# Minibinder swaps against a Propionibacteriaceae acyl dehydratase

Target, acyl dehydratase from Propionibacteriaceae: MPISAEHIGRTFPPGDPQLISPERVAAFADALGDSDPIYRGADALVPPTFVMSAAASAWQAMFDDPELELSLARTVHADQRFLWHRPLRAGDLITPQLTITNVRARGGNETIGIRVSITAREAEAVAEGIDTGAEEVCVAESTFVHSRPAGDDQEGTA

Starting binder: MRWVRRLSRDAIERLLELLQSNSPDEAFEVAIVLAFQGAEGSAEDVREITVKRLPDGGARVTIRFEDDEADFYVEIEEDEEEDEVRFYIYEER

Predicted complex (target, then binder):
């Protein structure tokens, strides 16, 4: 079934956990041209926008779902919002999970709101069996506008 | 305050690879990851970042810190002859 208001509230399975290694943080800071030593070392601070990597990996579950009939080529990224509860550090193990929060169809276009919950655990604690549970550290909200192929301009209901 | 950042296509591709992104809009995605670089403030204090696409193809960025706030615009100019994208960052429009 193509994406519609019926999919509001659909939560996809959690993505694979991702280790935030010091090497990944440094590579990201290097690509941004930011030489600040705070982003380097075993306990490096993670740049706030690094979580786009977790958010983007979570979008894949939605865009690859054949039932939703979505195409990246016909999709525009309209808005992005990050909400932080605490910063991330190298050594964090993060897990993203996507929920569709809004779908409005009009004139052959769908406006799609999504929310990616990003939870974190400390990787060394998990490896040592000291795991008090995952904590939501960031929420990434996105708005996409998706266009249907030409030829049928029926209005949908959202 | 006004900044200019220039990124080659190779640099943009590198950023997108590091993000593992299947981006529908590469320039906007790069503007999102550059958003914090346009602001004065500590990365530890960031509480919210909002990036909104504008009708002219640029973006409005709002960053809320623990005790402060930044609000600025990013203009995106693609230069296919130089194979680069330029990001102009300024606080007023």
């Amino acid at each position: 079934m193509p994406i519609s208001a019926e999919h509001i509230g659909r939560t996809f399975p959690p993505g694979d956990p991702q280790l935030i290694s010091p090497e990944r943080v440094a590579a990201f800071a290097d690509a941004l041209g930011d030489s600040d030593p705070i982003y380097r070392g075993a306990d490096a601070l993670v740049p706030p926008t690094f979580v786009m990597s977790a958010a983007a990996s979570a979008w894949q579950a939605m865009f690859d779902d054949p039932e939703l009939e979505l195409s990246l080529a016909r999709t525009v990224h309209a808005d992005q919002r990050f909400l932080w509860h605490r910063p991330l550090r190298a050594g964090d193990l993060i897990t993203p999970q996507l929920t569709i929060t809004n779908v409005r169809a009009r004139g052959g276009n769908e406006t799609i709101g999504i929310r990616v919950s990003i939870t974190a655990r400390e990787a060394e604690a998990v490896a040592e069996g000291i795991d008090t549970g995952a904590e939501e550290v960031c929420v990434a909200e996105s708005t996409f506008v998706h266009s249907r192929p030409a030829g049928d301009d029926q209005e949908g209901t959202a | 305050m006004r900044w200019v950042r220039r990124l080659s296509r190779d640099a943009i591709e590198r950023l997108l690879e590091l993000l593992q992104s299947n981006s529908p809009d590469e320039a906007f995605e790069v503007a999102i990851v550059l958003a914090f670089q346009g602001a004065e403030g500590s990365a530890e204090d960031v509480r919210e970042i909002t990036v909104k696409r504008l009708p002219d193809g640029g973006a409005r960025v709002t960053i809320r810190f623990e005790d402060d706030e930044a609000d600025f615009y990013v203009e995106i100019e693609e230069d296919e002859e130089e194979d680069e994208v330029r990001f102009y960052i300024y606080e007023e429009r």

Every structure and effect here is a computer prediction, unconfirmed by experiment.

## The second helix and second strand

Per the model, Q37R+A43G probably leaves recognition of the target intact. Binder Q37 rests against target L32 and D34, while arginine forms a salt bridge with D34 and hydrogen bonds to the L32 and G33 backbones. Glycine at binder 43 gives up alanine's packing on target Y39 and P48, so the effects may cancel. The starting binder remains the running best.

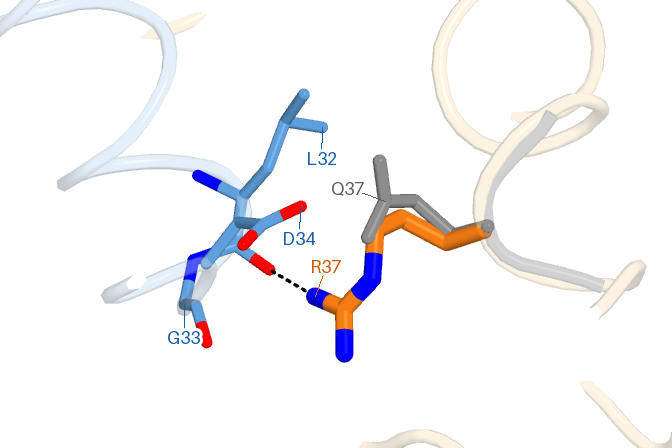
Q37R beside target L32, G33 and D34, with the old side chain gray, the new one orange and target residues blue. Each close-up shows one of several predicted models, with close polar atoms joined by dashes; the text goes by what most predictions agree on, which may be fewer bonds.

As a result of F36Y+R53Y, predicted affinity falls. Tyrosine at binder 36 keeps target P48 and adds T49. At binder 53, tyrosine preserves the backbone pairing with target A78 but loses arginine's contact with V76 and hydrogen bond to the H77 backbone, a possible cause. Neither swap is kept.

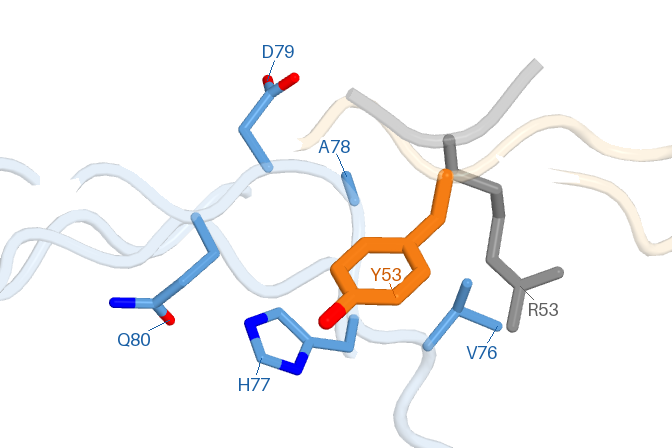
R53Y with target V76, H77, A78, D79 and Q80.

The computed binding call for V33L+L34N is a gain. Like valine, leucine at binder 33 packs against target F28 and M52 and makes a backbone hydrogen bond to T49. Binder 34 only grazes target L32 either way. The longer leucine may fill this hydrophobic patch better, though the pair is not separated. This mutant becomes the running best.

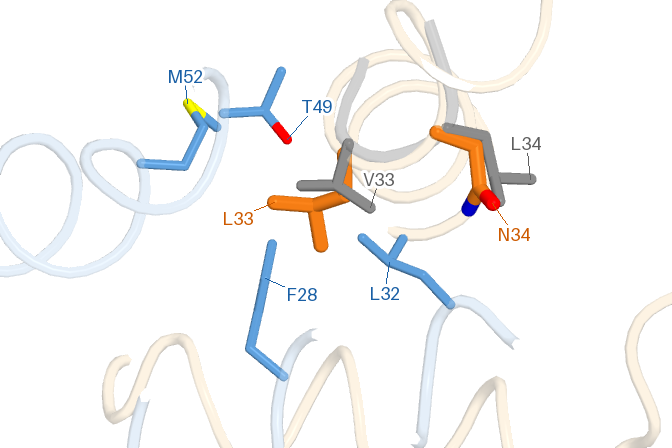
V33L+L34N with target F28, L32, T49 and M52.

Per the model, E29V+I49M probably leaves binding about where it is. Valine at binder 29 gives up glutamate's hydrogen bond to target H77 and its packing on W59. Methionine at binder 49 retains target F82 and reaches T49 and W84, perhaps compensating. The running best stands.

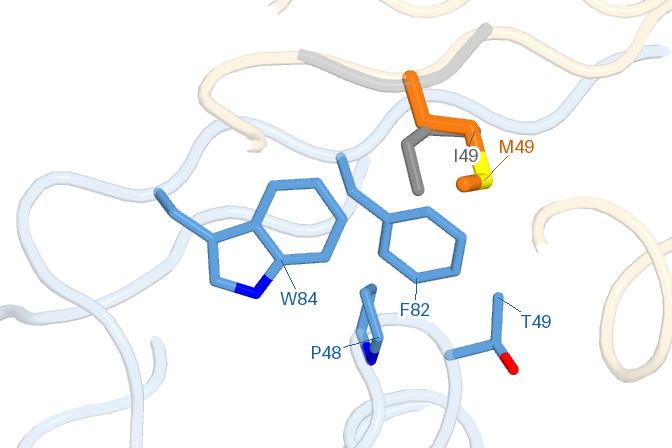
I49M with target P48, T49, F82 and W84.

With I32M+E44D, modelled affinity drops. Binder I32 sits against target M52, Q80 and F82, and methionine misses F82. At binder 44, the shorter aspartate loses glutamate's salt bridge to target R89 and its contact with I38. Either loss could matter, and both swaps are discarded.

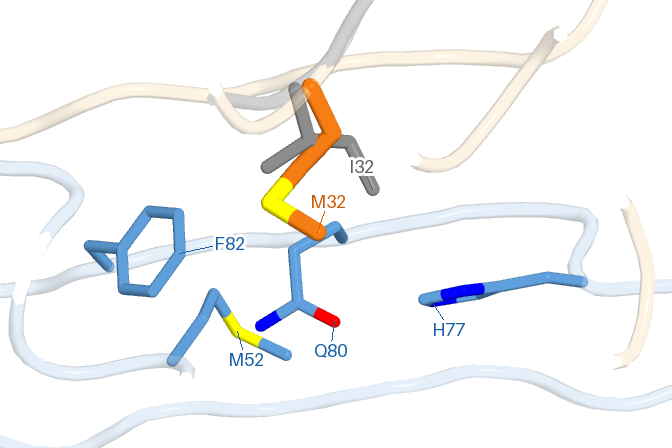
I32M with target M52, H77, Q80 and F82.

## The first helix and the strand pairing

The predicted binding call for L15Q+R47K is a loss. Binder L15 lies on target F28, A31 and L32. Glutamine gains a hydrogen bond to the A31 backbone but leaves F28. Binder 47 pairs with target W84 through its backbone either way, so the likelier cause is a polar group on a greasy patch. The running best is unchanged.

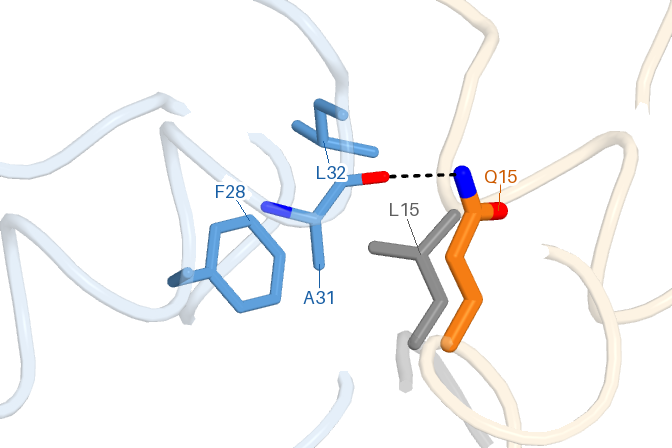
L15Q with target F28, A31 and L32.

Per the model, D10E+N34Q probably preserves recognition of the target. Binder 10 has no lasting target contact with either acid, and either amide at binder 34 merely brushes target L32. These conservative, peripheral swaps are not carried forward.

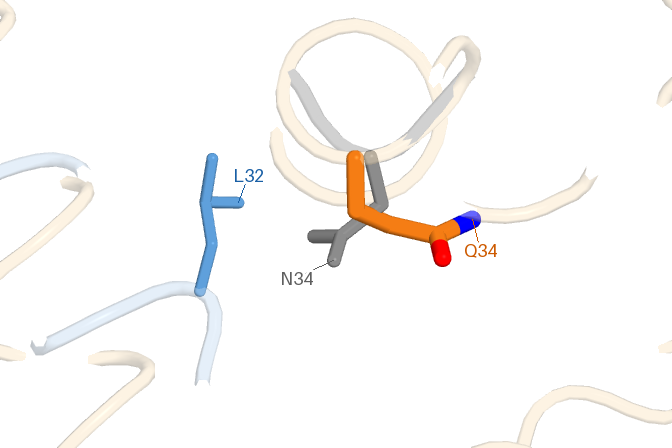
N34Q with target L32.

As a result of R53Y+R64M, affinity is expected to decline. Tyrosine at binder 53 again keeps target A78 but loses V76 and the hydrogen bond to the H77 backbone. Binder 64 gives up only a faint touch on target L83. Two setbacks sharing R53Y suggest that arginine's reach and hydrogen bond donors matter here, so R53 stays.

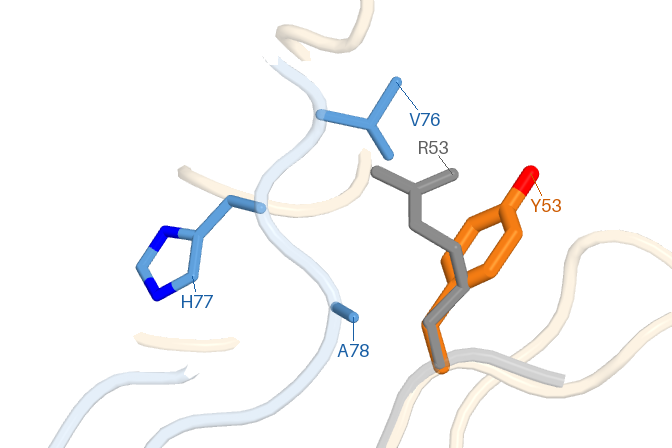
R53Y with target V76, H77 and A78.

## Around target H77, D79 and R89

The computed binding call for F28L+L33A is a large loss. Binder F28 covers target H77 and A78, whereas leucine reaches only H77. Alanine at binder 33 keeps the backbone hydrogen bond to target T49 but no longer packs on target F28 and M52. Shrinking both side chains probably leaves the interface underfilled, and the mutant is dropped.

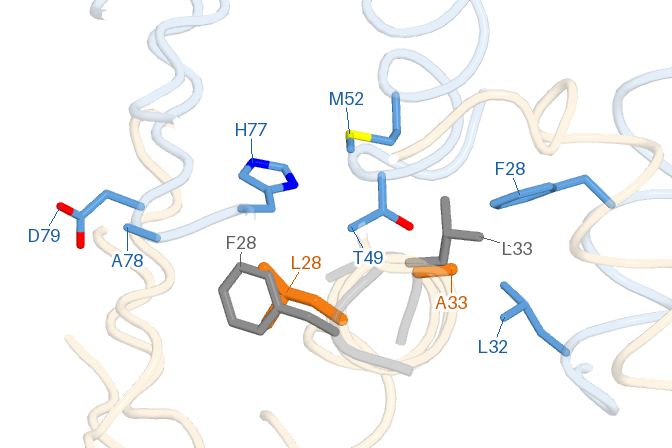
F28L+L33A with target F28, L32, T49, M52, H77, A78 and D79.

Per the model, A11T+E44W probably impairs recognition of the target. Binder 11 just skims target A31 before and after. Tryptophan at binder 44 spreads over target I38, L45, P87 and R89 but cannot form glutamate's salt bridge. As with aspartate, losing that bridge accompanies weaker predicted binding, so the charge pair may be worth more than extra bulk. E44 stays.

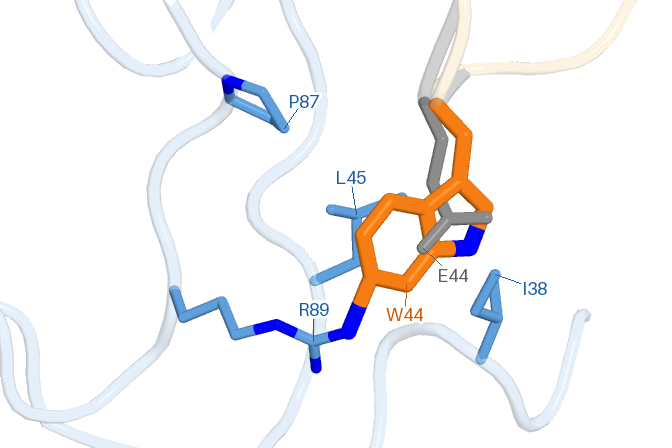
E44W with target I38, L45, P87 and R89.

With T50R+V51E, predicted affinity is lost. Arginine at binder 50 turns threonine's marginal contact into a salt bridge with target D79 and packing on R81. Binder 51 keeps its backbone pairing with target Q80, but binder E29 loses hold of target H77. The local contacts do not explain the decline, though glutamate is generally a poorer strand former than valine. Neither swap is kept.

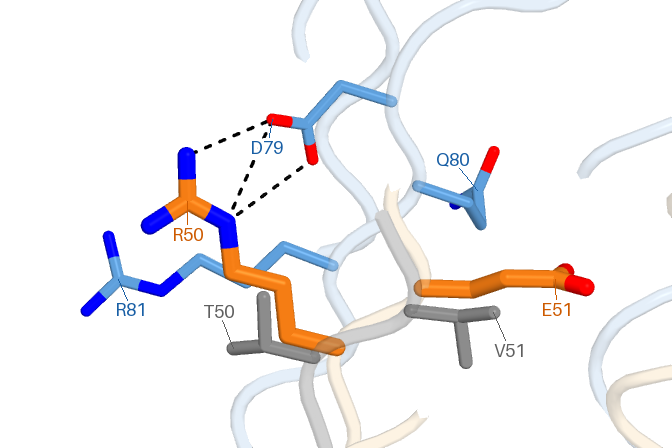
T50R+V51E with target D79, Q80 and R81.

The modelled binding call for F28M+I32M is a steep loss. Methionine at binder 28 trades target A78 for D79, and methionine at binder 32 trades target F82 for H77. Flexible chains may fit here less snugly than a flat ring and a branched isoleucine. The running best stands.

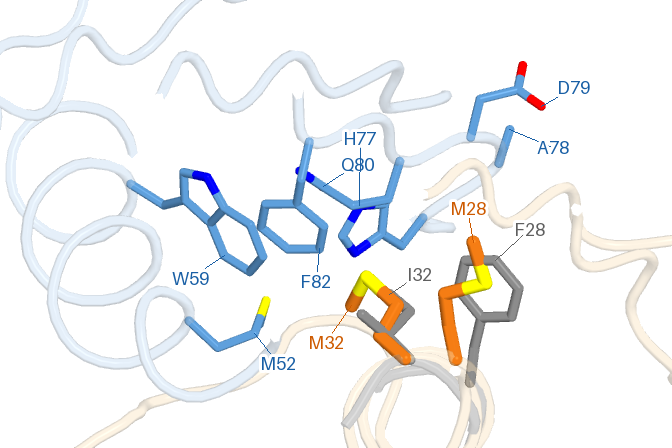
F28M+I32M with target M52, W59, H77, A78, D79, Q80 and F82.

Per the model, L18S+F28K probably impairs recognition severely. Serine at binder 18 still touches target F28, as leucine does, and adds A27 and a backbone hydrogen bond to R24. Lysine at binder 28 finds no stable contact, abandoning target H77 and A78. All three mutants that replace binder F28 fare much worse, which implicates the ring, although each carries a second swap. This one is also dropped.

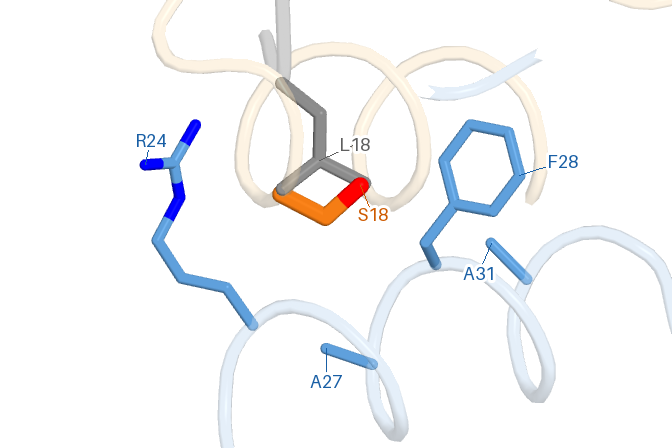
L18S with target R24, A27, F28 and A31.

## Both helices and the loop between them

As a result of L19A+K52R, predicted affinity rises. Binder L19 packs on target M52, while alanine only brushes M52, S53 and A56. At binder 52, lysine merely lies against target D79, whereas arginine also forms a salt bridge. That bridge is a plausible source of the gain, though a smaller residue 19 might also ease the fit. This mutant becomes the running best.

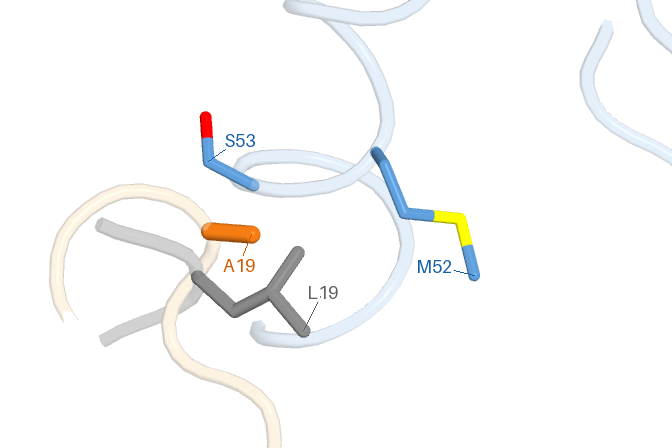
L19A with target M52 and S53.

The computed binding call for P24K+I76V is no change. In the binder's loop, lysine exchanges proline's packing on target L72 for a hydrogen bond to the A73 backbone, apparently an even trade. Binder 76 has no lasting target contact in either form. The swaps are not adopted.

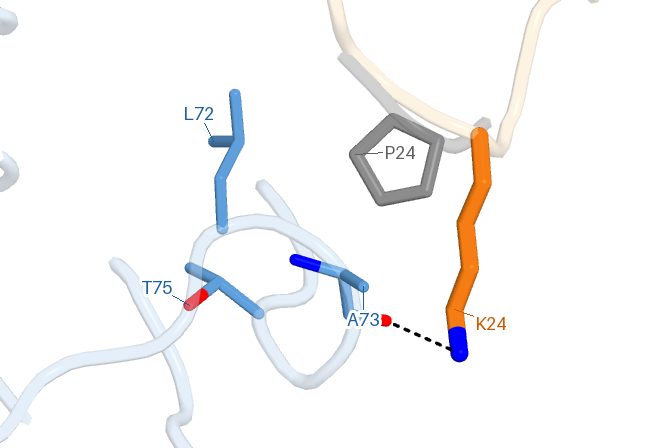
P24K with target L72, A73 and T75.

Per the model, I32L+Q37E probably weakens recognition of the target. Leucine at binder 32 keeps target M52, Q80 and F82, although binder F28 slips off target A78. Glutamate at binder 37 replaces a hydrogen bond to target D34 with two negative charges close together. Repulsion is a likely contributor, consistent with the earlier tolerance of arginine. The running best is unchanged.

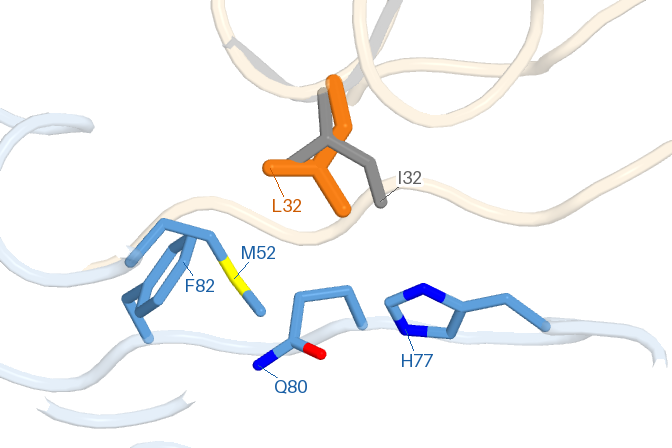
I32L with target M52, H77, Q80 and F82.

With P24K+D25N, modelled affinity decreases. Lysine at binder 24 again leaves target L72, this time only grazing A73, R74 and T75. Binder D25 has no stable contact, while asparagine hydrogen bonds to the target T75 and H77 backbones and packs on V76 and H77. Since P24K is tolerated in its other pairing, D25N or the combination may be responsible, but the added contacts do not show why. Both swaps are set aside.

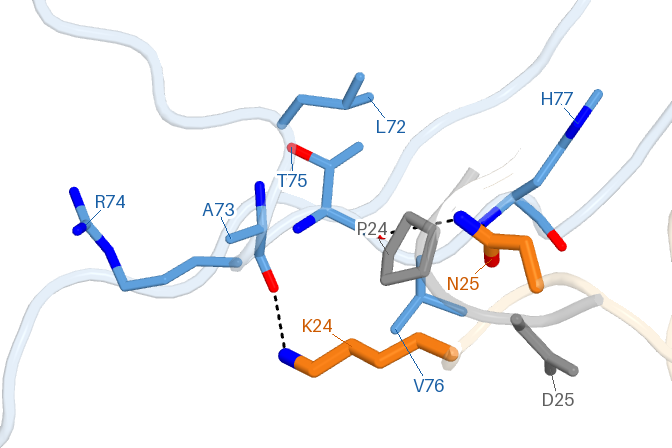
P24K+D25N with target L72, A73, R74, T75, V76 and H77.

The predicted binding call for R5V+A19N is a loss. Valine at binder 5 removes arginine's hydrogen bond to the target L32 backbone. Asparagine at binder 19 comes closer than alanine, packing on target M52 and S53 and bonding to the S53 backbone. The lost arginine bond or a polar group beside M52 could be the cost. Neither swap is kept.

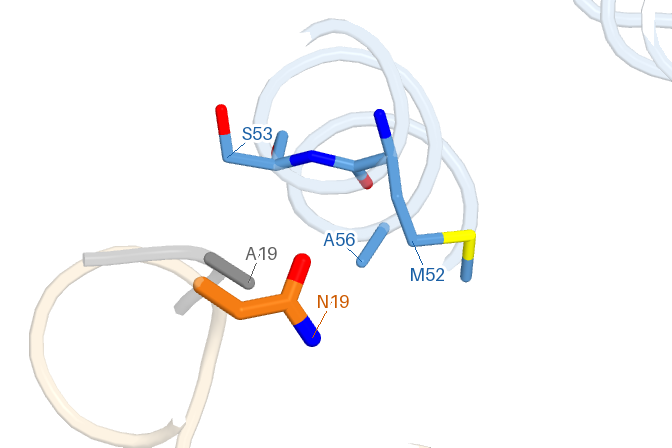
A19N with target M52, S53 and A56.

## The interface as a whole

The overall best carries V33L+L34N and L19A+K52R, and is predicted to bind far better than the starting binder, with a confidently modelled interface.

Final binder: MRWVRRLSRDAIERLLELAQSNSPDEAFEVAILNAFQGAEGSAEDVREITVRRLPDGGARVTIRFEDDEADFYVEIEEDEEEDEVRFYIYEER

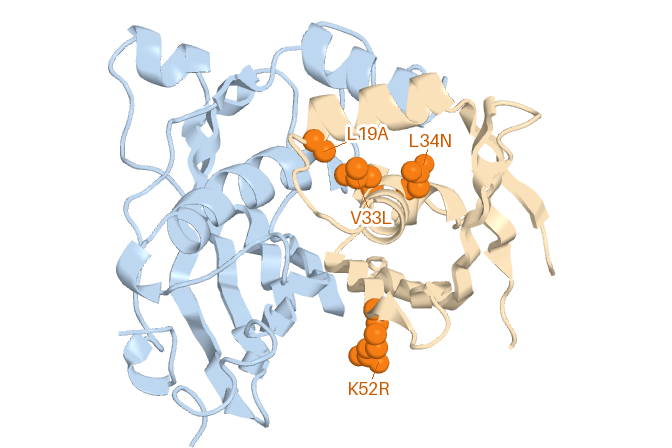
The final complex, with the target pale blue, the binder pale orange and side chains that differ from the start as orange spheres.

Because swaps come in pairs, preferences at single positions are inferences. The predictions favor a hydrophobic core of binder F28 over target H77 and A78, I32 against target M52 and F82, L33 against target F28 and M52, and L15 on target F28, A31 and L32. Alanine suffices at binder 19. Alongside, the backbone of binder 47, 49, 51 and 53 pairs with target W84, F82, Q80 and A78.

Around this core, the predictions favor long charged side chains: binder E44 opposite target R89, R52 opposite target D79, and R53 and R5 reaching the backbones of target H77 and L32. They disfavor replacing the ring at binder 28, shrinking 33, altering the branching at 32, making 15 polar, breaking the salt bridge at 44, and placing an acid at 37 beside target D34.